The binder covers a largely nonpolar surface on a bacterial enoyl-CoA hydratase/isomerase family protein: the edge of a beta strand, the helices beside it and a neighbouring loop. It is a 76-residue minibinder that meets this surface with strands, loops and a helix of its own.

Target sequence: MIAAVHGHALGAGLQLTLGADIRIVSPDARLGVFEVLWGLIPDMTGTQLLPDLIGRDKAKELTFTGRIVTGREAVDIGLATRVADDPRAEALAMAREIAQRSPDAVRAAKRLLDLAGRADLATGFAAELAEIGRLISSPNQVEAVAARLEQREPRFVDP

Starting binder: EIKAIDQYPRVGLRYDPFDQDDPNSVGVLEFWDPDKPDRPTEVFLMYHPAAYHSPEARRQHRLAAKSWKKFLKKYQ

Predicted structure:
């Protein structure tokens, strides 16, 4: 999931963007953890997901102060992935690029990256071995190799 | 305003926020099933916090937060 942000992403709006894999923001977008200004907490995953992106230090600063950052600052601190003048167009272009990759490889990589930091290393490495074991010699893996050696576009199946 | 592009391939999300400067404003949070794209599966009214004296506003918020967490777990 790729989130495109322009204008405002405040409170619940910000927290919904934290669930995306990638956040593309306009340079002048306004992002904030706004709940404290109403005597509330970020209860739509913000307390658990925000530190993964910007570290606990910046997560506490934004959560306790309620200060608003621009899209540029959001990328600088890790709250967003990329600045674009047209976030929707950039998000669509990125989605098309990802769709040209092996779908089972992309899904496996996402599962492993989502697991990182939430399980111990032994569990993470076991999951990594299991995922690569399913991909090696799969139809899409064979196609990816053949297409690259022949300098052509690959034709993947969606398992 | 927040728009999810390339929403989870099988599930969609749309959020039309309330106006922070209007305590009477109400936002809308929708969840969509990719197999039934002509109607949302769940719709929640997202009230301004100034309305939280209302039990219905608090209930809608709790249900929305619960559904969002369930959504993330399902597609993680």

All structures and binding changes here are computed, and none is measured. Each candidate is made from the best design so far, the incumbent, and compared with it.

What happens with K3L, in the binder's first strand?

Prediction: Computed binding goes up. Both lysine and leucine form a backbone hydrogen bond with target A4, but leucine also rests against target R88. It probably suits the nonpolar stem of that arginine, and it removes a positive charge from near another. The K3L candidate becomes the incumbent.

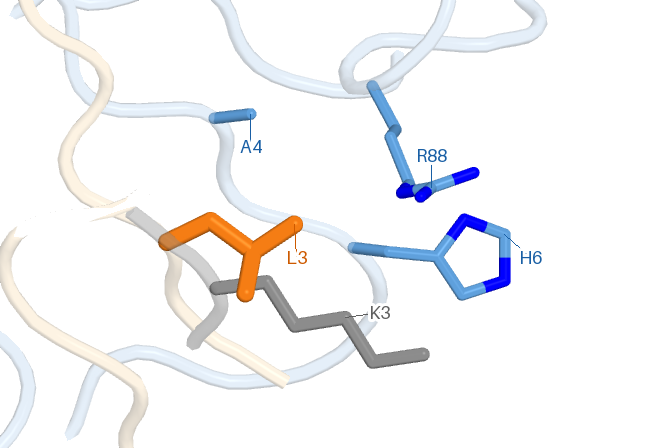
K3L beside target A4, H6 and R88, with the old side chain in gray, the new one in orange and target residues in blue. Only one of the repeated predictions is pictured each time, with dashes for its possible hydrogen bonds; a bond that most other predictions lack is treated as absent in the text.

How does the loop replacement Q20F fare?

Prediction: The modelled interface is about as good as before. Phenylalanine lies against target L10 and F34, just as glutamine does. Elsewhere, binder P9 reaches target L92 and binder A50 reaches target W38, but these additions bring no clear benefit. The incumbent keeps Q20.

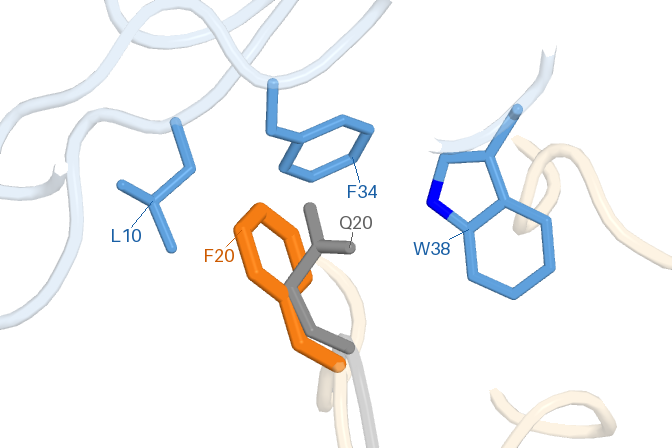
Q20F with target L10, F34 and W38.

What does F71I do in the binder's helix?

Prediction: It is disfavored by the calculation. Phenylalanine touches target M1, whereas the shorter isoleucine finds no consistent partner. Binder W68 also loses its hydrogen bonds to target T45 and the M44 backbone. New contacts, from binder D6 and W68 to target M1 and from binder Y8 to target R107, apparently do not compensate. F71 stays.

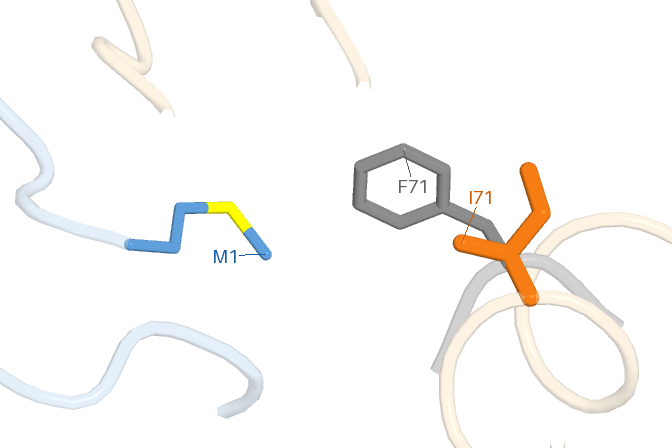
F71I next to target M1.

And W68M, about a turn away on the same helix?

Prediction: The modelled interface deteriorates. Tryptophan sits against target L16, G19 and M44 and hydrogen bonds to T45 and the M44 backbone. Methionine retains only the packing with L16 and M44. It lacks both the broad ring and its NH donor, which likely explains the loss, and W68 is kept.

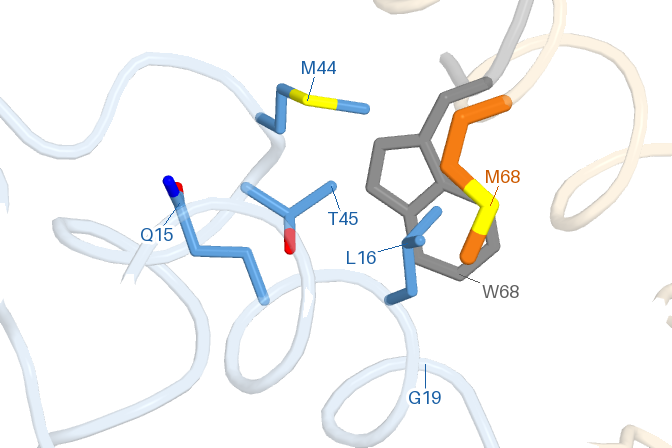
W68M among target Q15, L16, G19, M44 and T45.

What comes of pairing I2N in the first strand with Y75E in the helix?

Prediction: Predicted binding is far weaker, and the binder can no longer be placed reliably. In the incumbent, binder I2 nestles among target V5, A9, G13 and T17, while binder Y75 only grazes target K110. A polar asparagine in that mostly nonpolar site is a plausible cause, but the two effects cannot be separated. Neither replacement is retained.

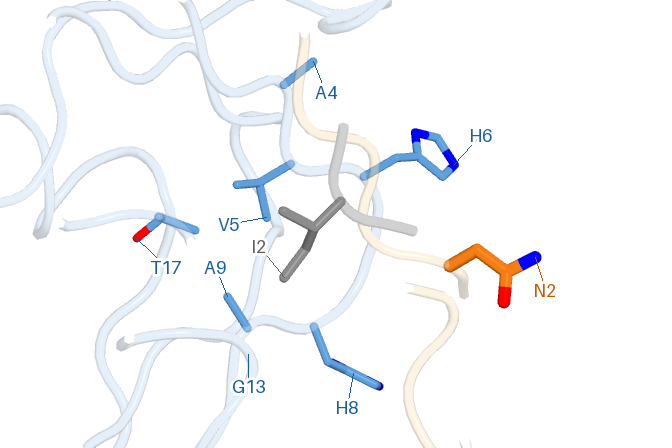
I2N superimposed on the incumbent's pose, with target residues including V5, A9, G13 and T17.

How does the binder respond to P49W, in the loop before its helix?

Prediction: Computed binding goes down sharply. Proline fits against target W38 and L40, and with tryptophan no dependable bound arrangement emerges. The much larger ring may not fit here, and the loop may also rely on proline's restricted backbone. P49 remains.

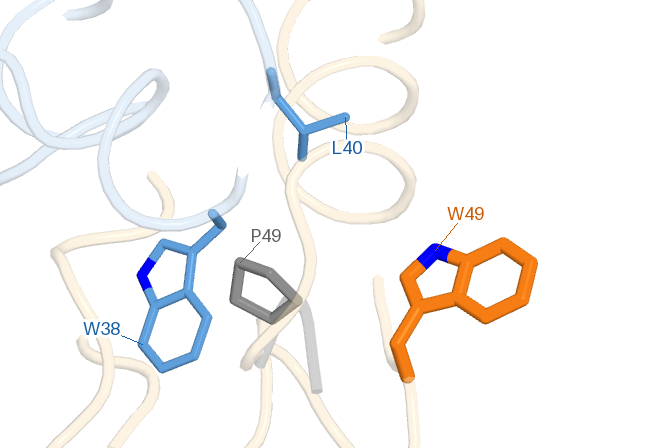
P49W overlaid on the incumbent's pose near target W38 and L40.

What about its neighbour, with H48R?

Prediction: The replacement is computed to be unfavorable. Histidine leans on target W38, while arginine makes no lasting contact, suggesting that a compact ring suits the tryptophan better. The first strand changes too. Binder E1 gains a salt bridge with target R88 and nearby packing shifts, but binder E1 and L3 lose their backbone hydrogen bonds to target H6 and A4. The incumbent stands.

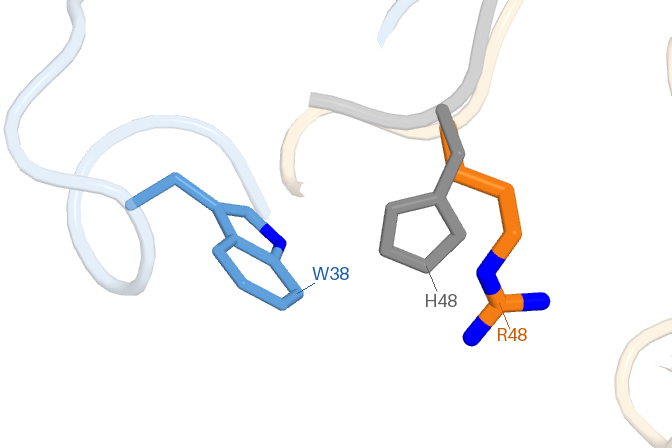
H48R alongside target W38.

What is the effect of I5P in the first strand?

Prediction: It is strongly disfavored by the calculation. Isoleucine makes a backbone hydrogen bond with target I2 and lays its side chain on target A91 and L92. The proline candidate has no trustworthy placement. Proline lacks a backbone NH and fits poorly in strands, so it probably disrupts the pairing. It is set aside.

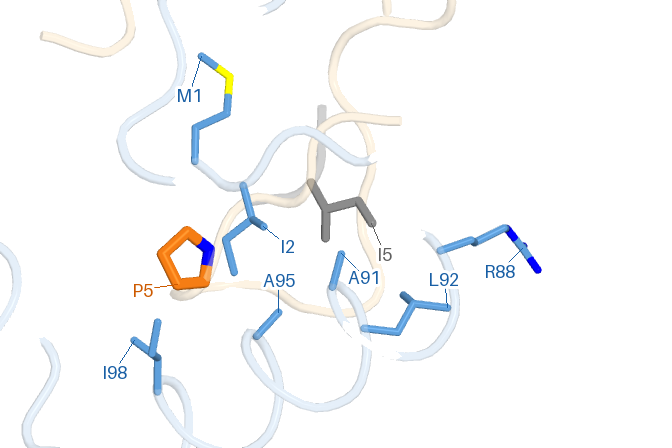
I5P mapped onto the incumbent's pose, with target residues including I2, A91 and L92.

How does I5Y fare at the same position?

Prediction: Predicted binding is weaker. Tyrosine preserves the backbone bond and the contacts with target A91 and L92, and adds packing with target I2 and a hydrogen bond to target R88. The contacts do not explain the decline, though the ring's bulk may carry a cost. I5 stays.

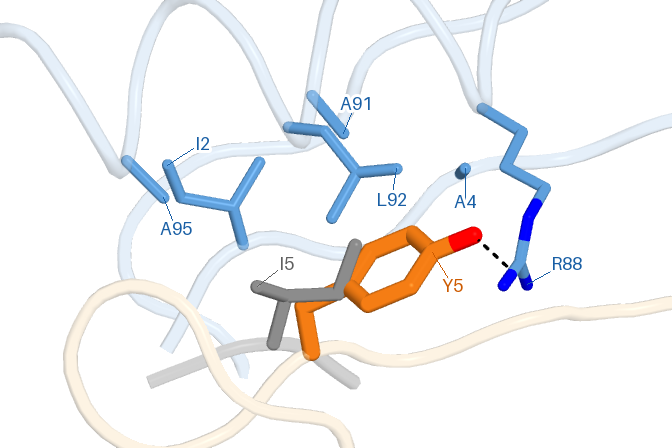
I5Y with nearby target I2, R88, A91 and L92.

What follows from Y15I in the second strand?

Prediction: The modelled interface deteriorates badly. Tyrosine covers target G13 and L16, and with isoleucine the binder's position becomes uncertain. Glycine leaves a flat patch on a helix, which an aromatic ring can plausibly cover better than a short, branched side chain. The incumbent keeps Y15.

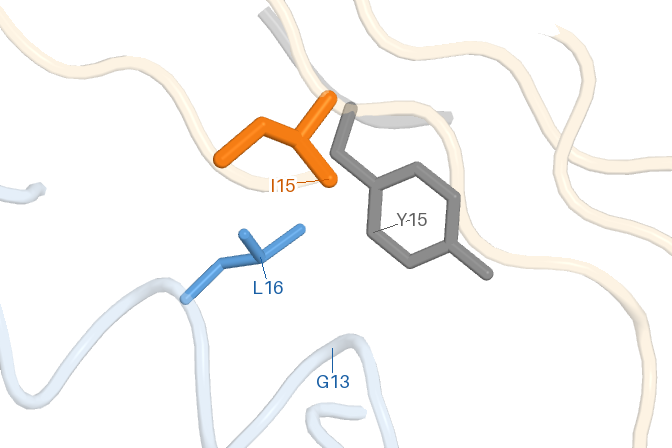
Y15I facing target G13 and L16.

Does the loop replacement P17A make a difference?

Prediction: Computed binding goes down steeply, leaving no well-defined complex. Proline only brushes target H8, so direct contact hardly accounts for a change this large. Its ring may instead hold the loop in a shape that fits the target. P17 is retained.

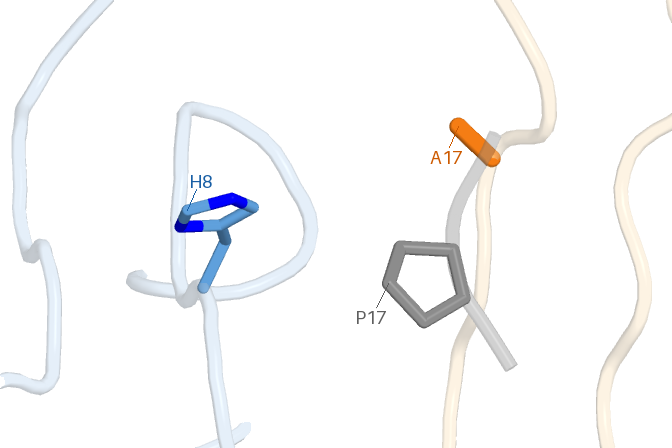
P17A placed on the incumbent's pose beside target H8.

What do A64V and K69Y do together in the helix?

Prediction: The pair is computed to be unfavorable. Valine presses on target M44, which alanine scarcely reaches. Tyrosine keeps lysine's hydrogen bond to the target D43 backbone and its contact with T45, and also meets M44. However, binder H61 stops packing against target D43 and M44, and binder W68 loses its hydrogen bond to target T45. The added bulk may displace these neighbours, though neither replacement can be blamed individually. Both are dropped.

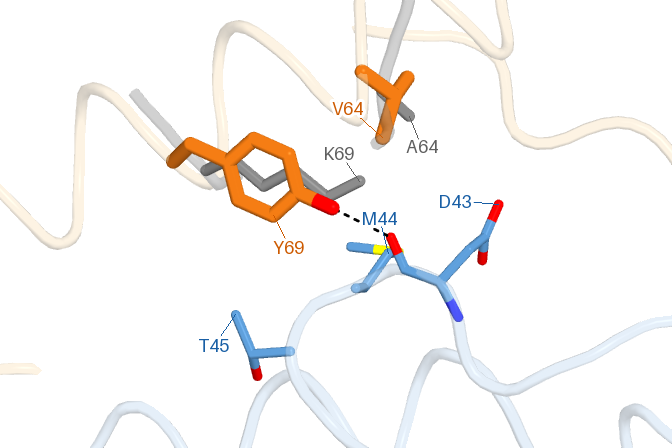
A64V and K69Y around target D43, M44 and T45.

Back at binder position 20, what does Q20P do?

Prediction: The modelled interface improves. Proline maintains glutamine's contacts with target L10 and F34 and extends them to H8. Binder A50 also meets target W38, but it does so with Q20F too, without benefit. The H8 contact or a stiffer loop is therefore the likelier explanation. Q20P joins K3L in the incumbent.

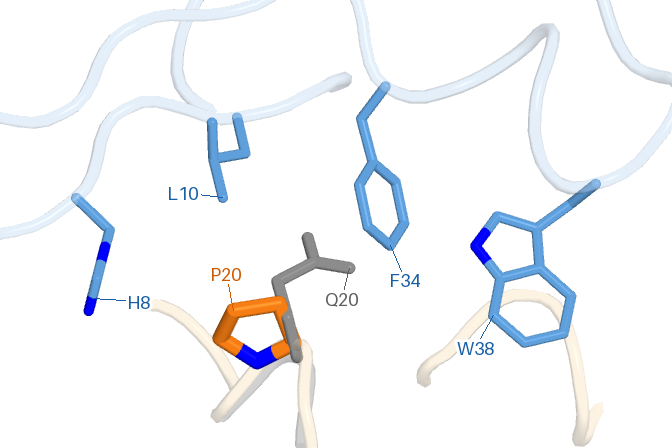
Q20P with target H8, L10, F34 and W38.

How does H48K fare in this background?

Prediction: Predicted binding is much weaker. Histidine rests on target W38, whereas the lysine candidate cannot be positioned with confidence. Arginine also falls short here, so a long, flexible, positive side chain seems a poor substitute for the ring, even though such groups can pair with tryptophan elsewhere. H48 stays.

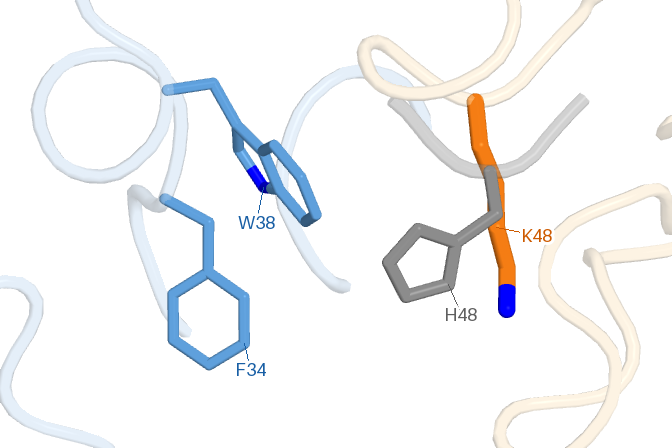
H48K near target F34 and W38.

What happens when A4L in the first strand is combined with Q7E in the following loop?

Prediction: The combination is favored by the calculation. Alanine touches target M1, and leucine spans both M1 and A3. Glutamine has no regular partner, while glutamate forms a salt bridge with target R107. Binder Y75 also comes against target M1. Wider nonpolar coverage and charge pairing could each help, but their shares are unknown. Both replacements enter the incumbent.

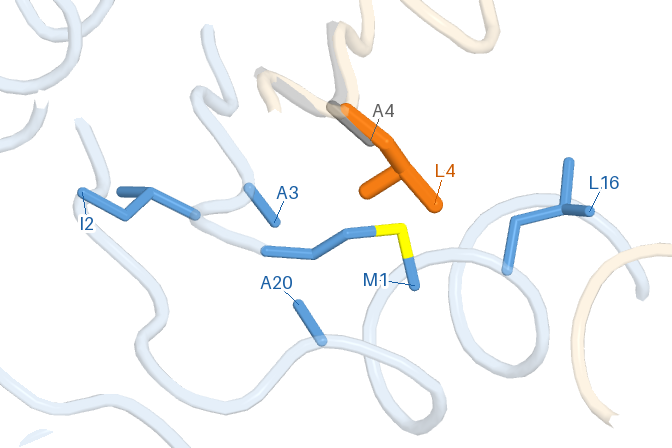
A4L among target M1, I2, A3, L16 and A20.

What does G12L do in the second strand?

Prediction: Predicted binding is stronger. Glycine makes no persistent contact, while leucine reaches target M1. Binder I5 gains packing with target I2 and binder F18 gains a backbone hydrogen bond to target H8, although binder P9 leaves target R96 and binder Y75 leaves M1. Leucine may help by covering the methionine and by steadying the strand. G12L is carried forward.

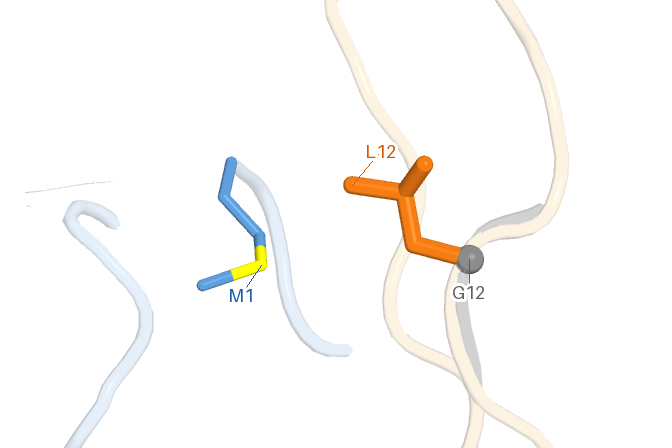
G12L beside target M1.

The best design of the series carries K3L, A4L, Q7E, G12L and Q20P. Its predicted binding is far stronger than that of the start, and its interface is modelled with confidence.

Final binder: EILLIDEYPRVLLRYDPFDPDDPNSVGVLEFWDPDKPDRPTEVFLMYHPAAYHSPEARRQHRLAAKSWKKFLKKYQ

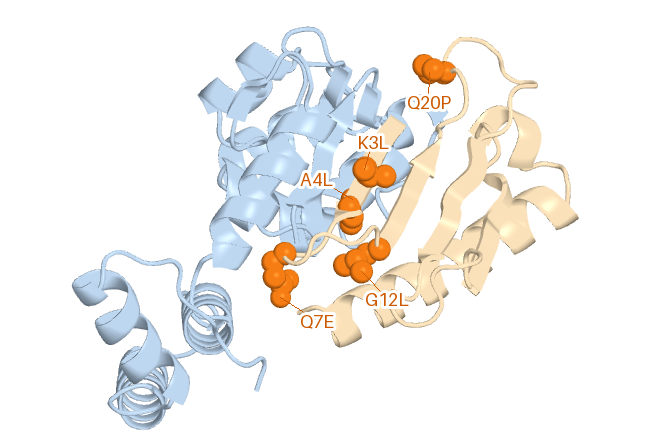
The whole final complex, with the target in pale blue, the binder in pale orange and the side chains that differ from the start as orange spheres.

So what does this target want from a binder? The predictions favor a strand whose positions 1, 3 and 5 pair with the backbone of target H6, A4 and I2, and whose side chains are mostly aliphatic: isoleucine at 2 and 5, leucine at 3 and 4. They favor nonpolar cover for target M1, supplied by binder L4, L12 and F71, and a glutamate at 7 facing target R107. The evidence for binder positions 2, 4 and 7 comes only from paired replacements.

Elsewhere, the predictions favor rings. Binder Y15 lies over target G13 and L16, and binder W68 combines packing with hydrogen bonds at target M44 and T45. Binder H48 and P49 sit against target W38, while prolines at 17 and 20 line the loop beside target H8.

The calculations argue against proline or tyrosine at binder position 5, smaller side chains at 15, 17, 68 and 71, arginine or lysine at 48, and tryptophan at 49. They also disfavor I2N with Y75E, and added bulk at 64 and 69 together. An extra contact is no guarantee of better predicted binding, so each one should be weighed against what its neighbours lose.